The target is a DUF6471 domain-containing protein from Sphingomonadales.

Target sequence: MSQKGDKLAARILRAEMVRREVSYADLSELLAAEGIEASEASIRNKVSRGSFTADFFLSALAVMNVETLRLTE

Starting minibinder sequence: MKKIEEILEELRKDVGDEEFSKYQEVFDEVLSKPSEELEEMMNNIYELLLKDKKMGKKNQKTVLKLMAKNVKIYLQ

The predicted pose of the binder on its target:
């Protein structure tokens, strides 16, 4: 995994959260409803560092109903 | 940079023929109308989600859907 891909994934995730007005606390609750345990603090750290797995990234996009990827600014 | 055919074949191997065939019409159109922009976009998705990642079966389906929807937008 390249650091370039990690930065892009974090940017996409943050942008979708802003667009949909989803806080880190909200995302924690949405993930918990799908059986994924992640605290608000854990999510904040993962997104800040870009240190999350593809599974986490995809799960986060899914619970926010993101269906396409915005790859360019 | 990988060719479109290579990305699609790797995706097919990851998700299996059954799931892949659900989007075969879109992928066939991609293969008939290649462009540098489409190739770059598919490479970006590949780098983001596929190159070094192992995923559960549920998320493999999600990647497949994301790829198909993103390329369909560019084809229209």

All structures and binding effects described here are computed predictions, and none has been measured.

## E47→K

What happens when E47→K reverses a charge in the binder's third helix? Predicted affinity rises over the starting design. The glutamate only grazes target S2 and the lysine makes no lasting contact, so the contacts do not explain the gain. This candidate becomes the template, the best design so far, on which the next substitution is made and judged.

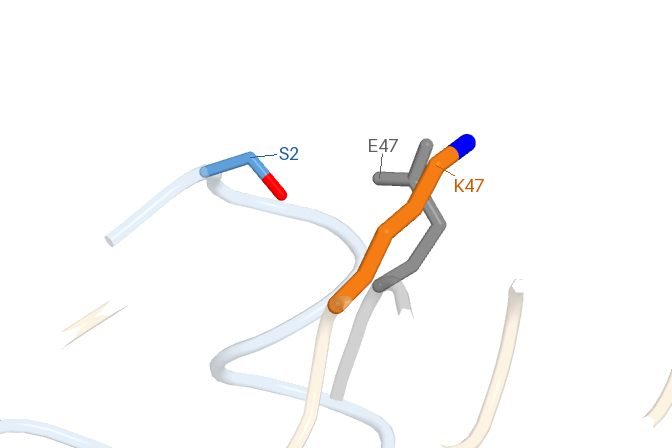
E47→K near target S2, with the old side chain in gray, the new one in orange and the target in blue. Only one of the repeated predictions is pictured each time, with dashes for its possible hydrogen bonds; the discussion ignores those that don't recur across predictions.

## K54→V

How does a binder loop respond to K54→V? Computed binding goes down, and the template keeps K54. Either residue just brushes target D55. One possible reason for the drop is that valine gives up lysine's longer-range attraction to that acidic side chain.

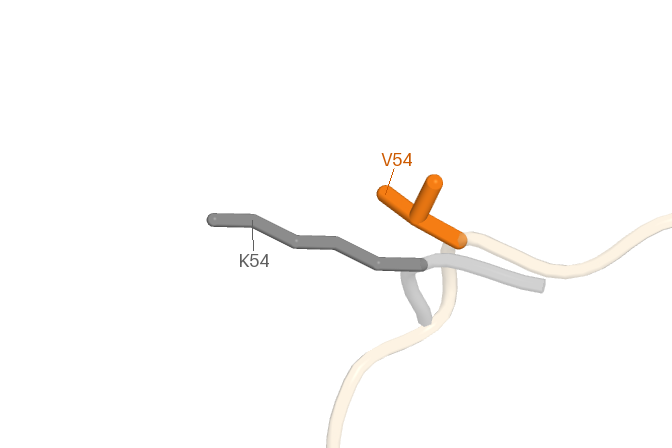
K54→V, with no target residue close enough to be drawn.

## M41→L

Does M41→L, exchanging hydrophobic residues in binder helix 3, make a difference? Predicted binding is greatly reduced, so M41 stays. Methionine has only a glancing contact with target L71, yet the leucine candidate cannot be placed reliably on the target. So faint a contact hardly explains the loss; branched leucine may disturb the binder's own packing.

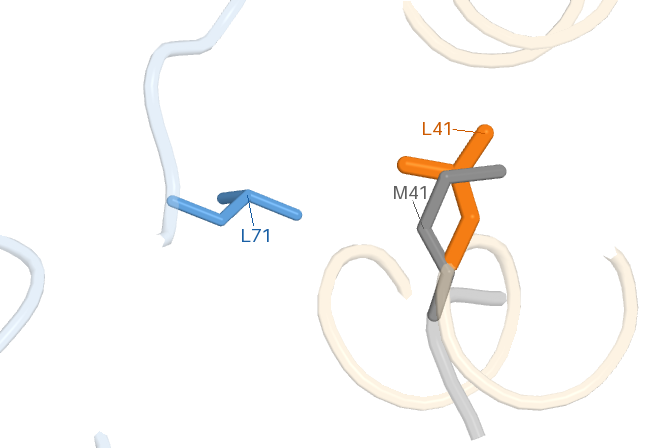
M41→L beside target L71.

## L66→D

What does L66→D do in binder helix 4? Predicted affinity falls sharply, and the substitution is dropped. Leucine lies against target E67 and T68, whereas the aspartate candidate has no dependable binding arrangement. Aspartate probably fits poorly because it removes nonpolar surface and brings a negative charge toward target E67.

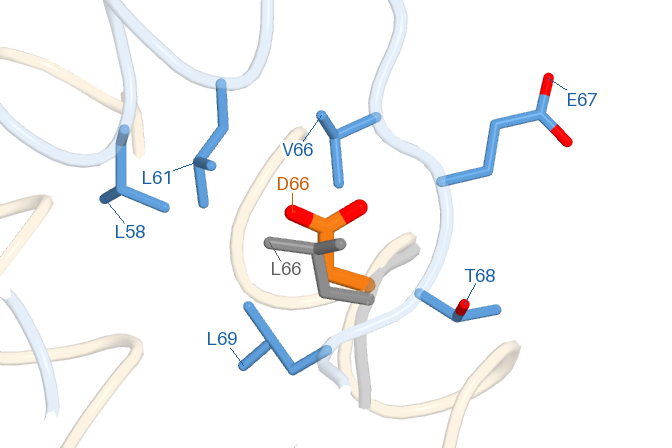
L66→D laid onto the template's pose, among target residues including E67, T68 and L69.

## N59→L

How does N59→L, also in binder helix 4, fare? This candidate is expected to be a much weaker binder and is set aside. Binder N59 hydrogen-bonds to the backbone of target D55 and the side chains of target D55 and S59, while resting on target L58. Leucine's side chain cannot form such bonds, which may be why no convincing complex emerges.

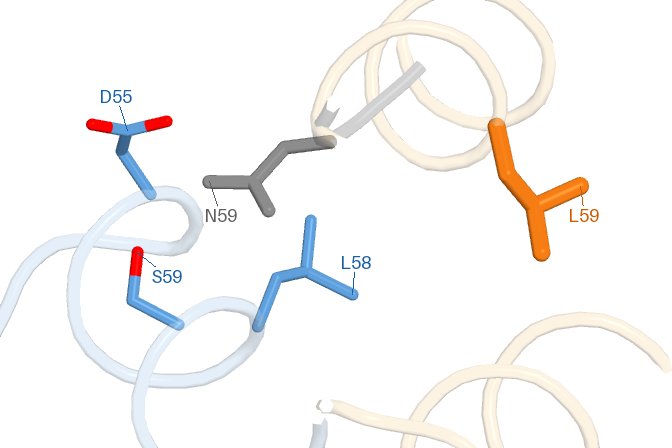
N59→L overlaid on the template's pose, with target D55, L58 and S59.

## L48→I

What follows when L48→I moves a side-chain branch in binder helix 3? Computed binding goes down, so L48 remains. Both isomers sit against target L8, A9 and F57. Elsewhere, binder N44 gains contact with target L8 and binder K51 bonds to the backbone of target F52, but binder N59 loses its hydrogen bond to target S59. Isoleucine seems to shift the interface at a cost the new contacts do not repay.

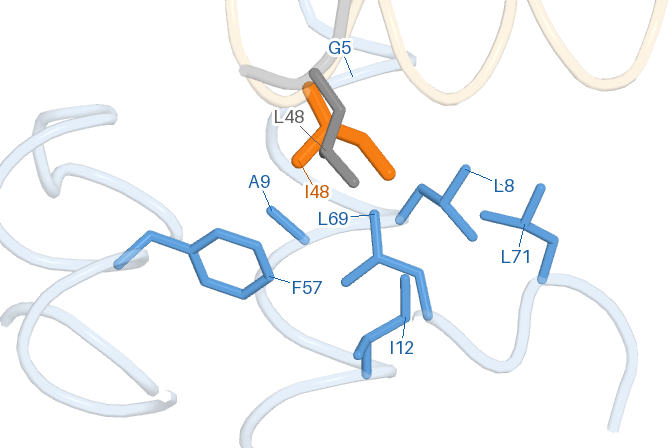
L48→I with surrounding target residues, including L8, A9 and F57.

## D52→A

What is the effect of D52→A in the binder loop after helix 3? Predicted affinity falls steeply, and the template retains D52. The aspartate hydrogen-bonds to the backbone of target A54; with alanine, the binder's placement becomes uncertain. The lost bond may contribute, as may a change in the loop's shape.

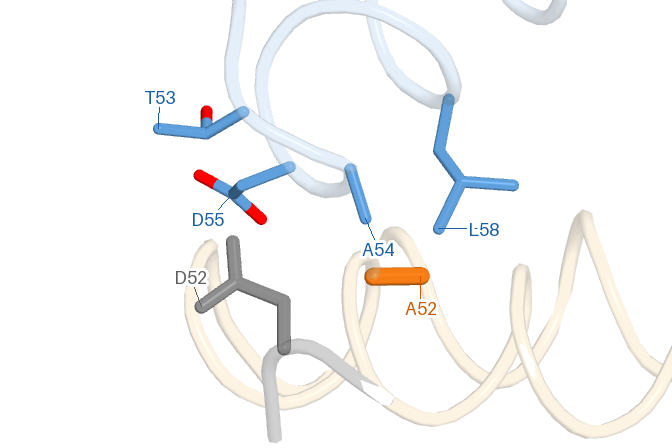
D52→A superimposed on the template's pose, near target T53, A54, D55 and L58.

## N44→K

Where does N44→K, in binder helix 3, leave the design? Predicted binding is improved, and this candidate becomes the template, carrying K47 with it. Asparagine scarcely reaches target L71, while lysine settles against it. The hydrocarbon stretch of lysine plausibly offers that leucine a better partner than a short polar amide does.

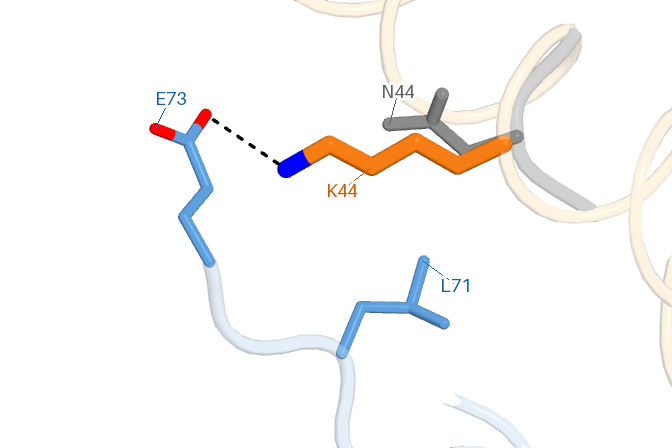
N44→K alongside target L71 and E73.

## N70→M

How does binder helix 4 take N70→M? Computed binding goes down a long way, so N70 is kept. Asparagine contacts target T68 and L69 and hydrogen-bonds to the latter's backbone, but the methionine candidate finds no well-defined position. That backbone likely needs a polar partner, which extra hydrophobic bulk cannot replace.

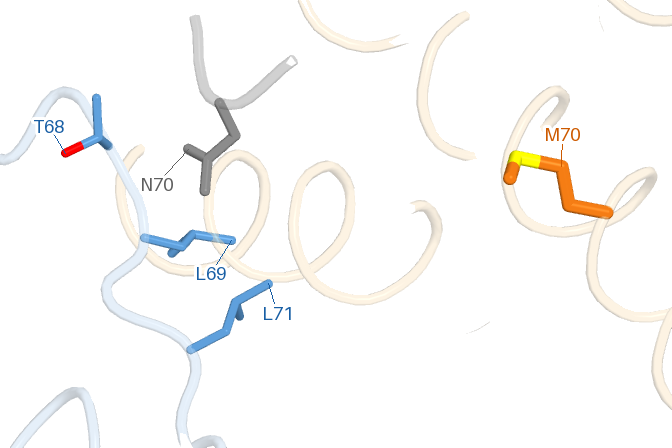
N70→M laid onto the template's pose, with target T68, L69 and L71.

## T62→L

What comes of T62→L in the same helix? The candidate is expected to be a stronger binder, and L62 joins K44 and K47 in the template. Threonine touches target L58; leucine keeps that contact and also reaches target A62. A larger nonpolar side chain appears to cover this hydrophobic patch more fully, and leucine also generally favors a helix more than threonine does.

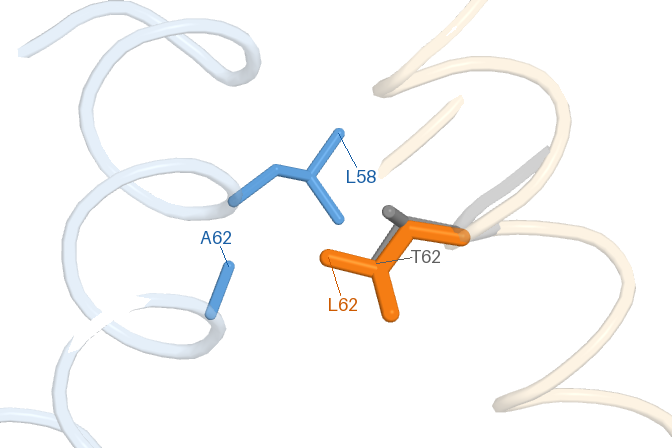
T62→L next to target L58 and A62.

## K53→V

Does K53→V in the binder loop change anything? Predicted binding is reduced, leaving the template as it is. Lysine leans on target A54, whereas valine has no persistent contact with the target. It is probably too short to span the gap.

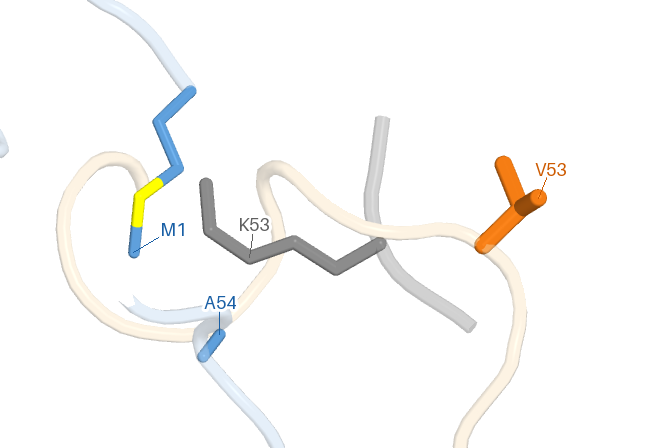
K53→V with target M1 and A54.

## K44→V

What if K44→V puts a small hydrophobic residue in binder helix 3? Predicted binding is essentially unchanged, and K44 stays. Valine meets target L71 just as lysine does. Together with the asparagine result, this suggests that nonpolar contact matters more here than positive charge.

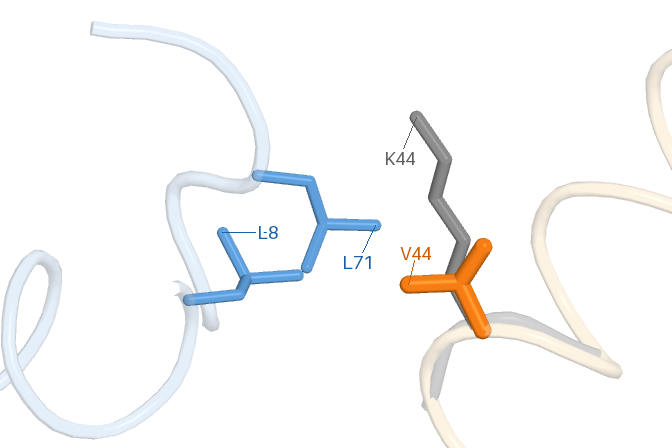
K44→V near target L8 and L71.

## N59→D

How does N59→D, turning an amide into an acid in binder helix 4, compare? Predicted affinity falls far below the template's, and the candidate is discarded. Aspartate still touches target L58, but loses asparagine's hydrogen bonds and puts a negative charge beside target D55. Binder M55 also parts from target D55 and L58, and binder K58 loses its salt bridge to target E34. Repulsion may be prying this region apart.

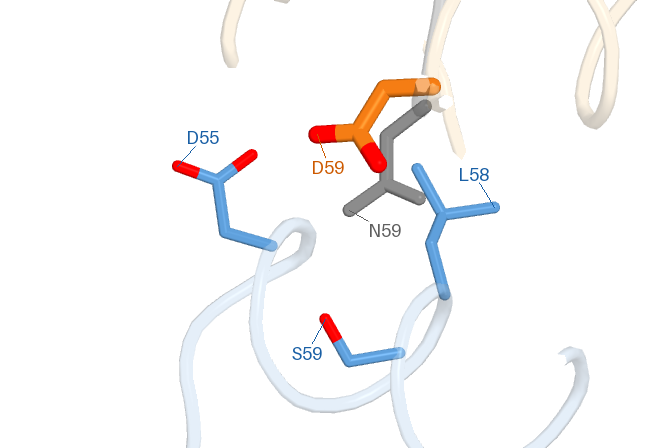
N59→D beside target D55, L58 and S59.

## S32→E

What does adding a charge to binder helix 2 through S32→E do? Computed binding stays about level, and the substitution is not carried forward. Neither serine nor glutamate engages the target consistently, which probably accounts for the indifference.

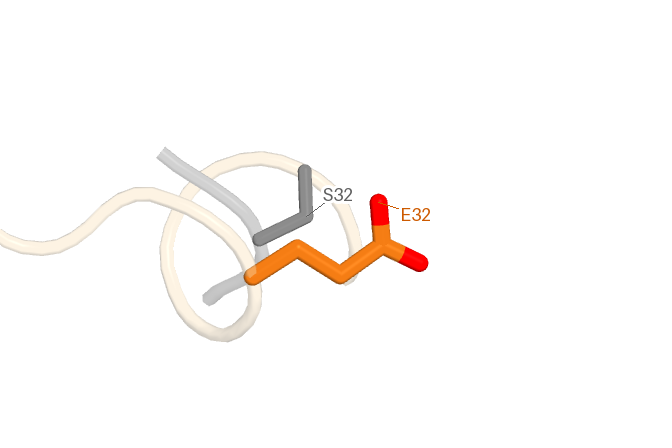
S32→E, with no target residue near enough to appear.

## I45→Y

How does an aromatic ring, introduced by I45→Y, affect binder helix 3? The result is expected to be a far weaker binder, so I45 is retained. Isoleucine nestles against target L69 and L71, while tyrosine leaves the complex without a trustworthy arrangement. Its bulky ring and polar tip may not fit against these leucines.

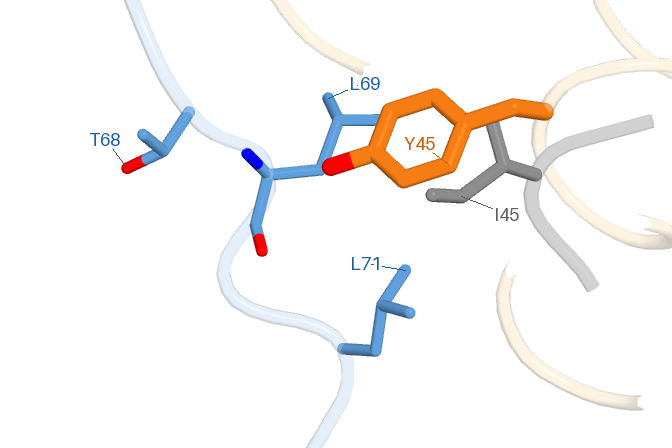
I45→Y overlaid on the template's pose, with target T68, L69 and L71.

## N59→Q

What happens when N59→Q lengthens the amide side chain in binder helix 4? Computed binding goes down heavily, and N59 stays. Glutamine preserves the contact with target L58 and the hydrogen bond to target S59, but no longer bonds to target D55, which also loses touch with binder M55. Leucine, aspartate and glutamine together suggest that target D55 needs a hydrogen-bond donor at asparagine's reach.

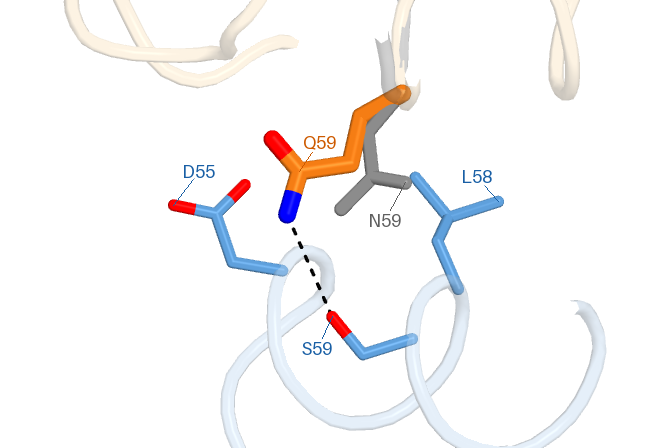
N59→Q with target D55, L58 and S59.

## D52→A on the current template

How does the loop substitution D52→A fare now that the binder carries K44 and L62? Predicted binding is again greatly reduced, and D52 remains. In this template the aspartate has no stable target contact, yet the alanine candidate still cannot be positioned with confidence. The contacts do not explain this, though a role in shaping the binder's loop would fit both results.

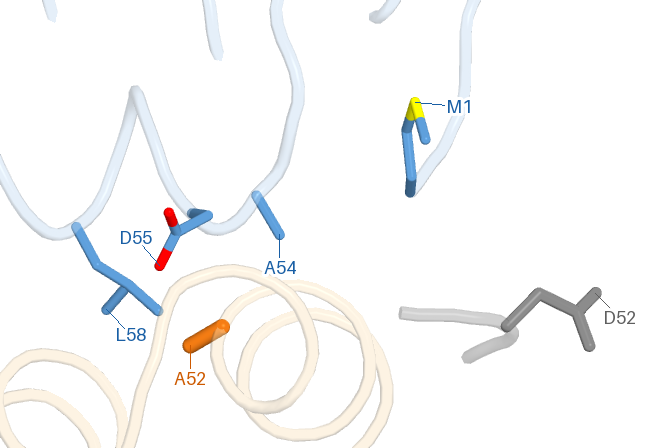
D52→A laid onto the current template's pose, near target M1, A54, D55 and L58.

## What this target wants

The best design overall combines N44→K, E47→K and T62→L. Its predicted binding is greatly improved over the start, and its interface is modelled with confidence.

Final sequence: MKKIEEILEELRKDVGDEEFSKYQEVFDEVLSKPSEELEEMMNKIYKLLLKDKKMGKKNQKLVLKLMAKNVKIYLQ

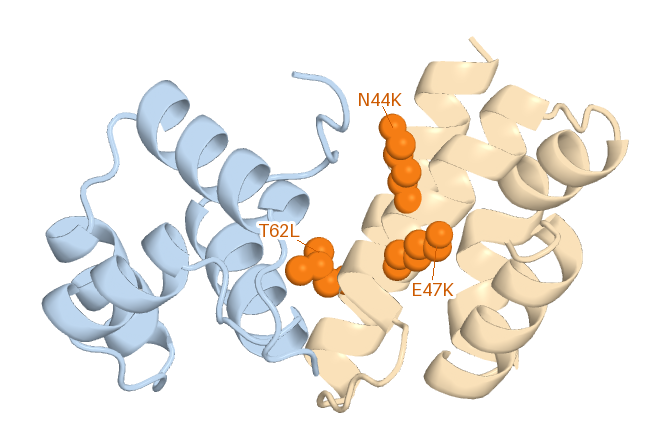
The final complex, with the target pale blue, the binder pale orange and the side chains that differ from the start as orange spheres.

The predictions favor a closely fitted aliphatic face on binder helices 3 and 4. Binder I45 meets target L69 and L71, binder L48 meets target L8 and A9, and binder L49, L62 and V63 gather around target L58, with binder L62 extending to target A62. Binder L66 lies along target E67 to L69, and either lysine or valine at binder position 44 covers target L71.

They also favor precisely placed asparagines: binder N59 for target D55 and S59, and binder N70 for the backbone of target L69. Binder K58 and K69 form salt bridges with target E34 and E67, respectively, though no substitution tests their worth. Binder K53 is preferred for reaching target A54, and binder M41, K47, D52 and K54 are favored despite little direct contact.

The predictions argue against acidic residues facing target D55 or E67, hydrophobic replacements for the bonding asparagines, and tyrosine at binder position 45. Even conservative substitutions at binder positions 41, 48 and 59 lower computed binding, so side-chain shape and length appear to matter as much as chemical class.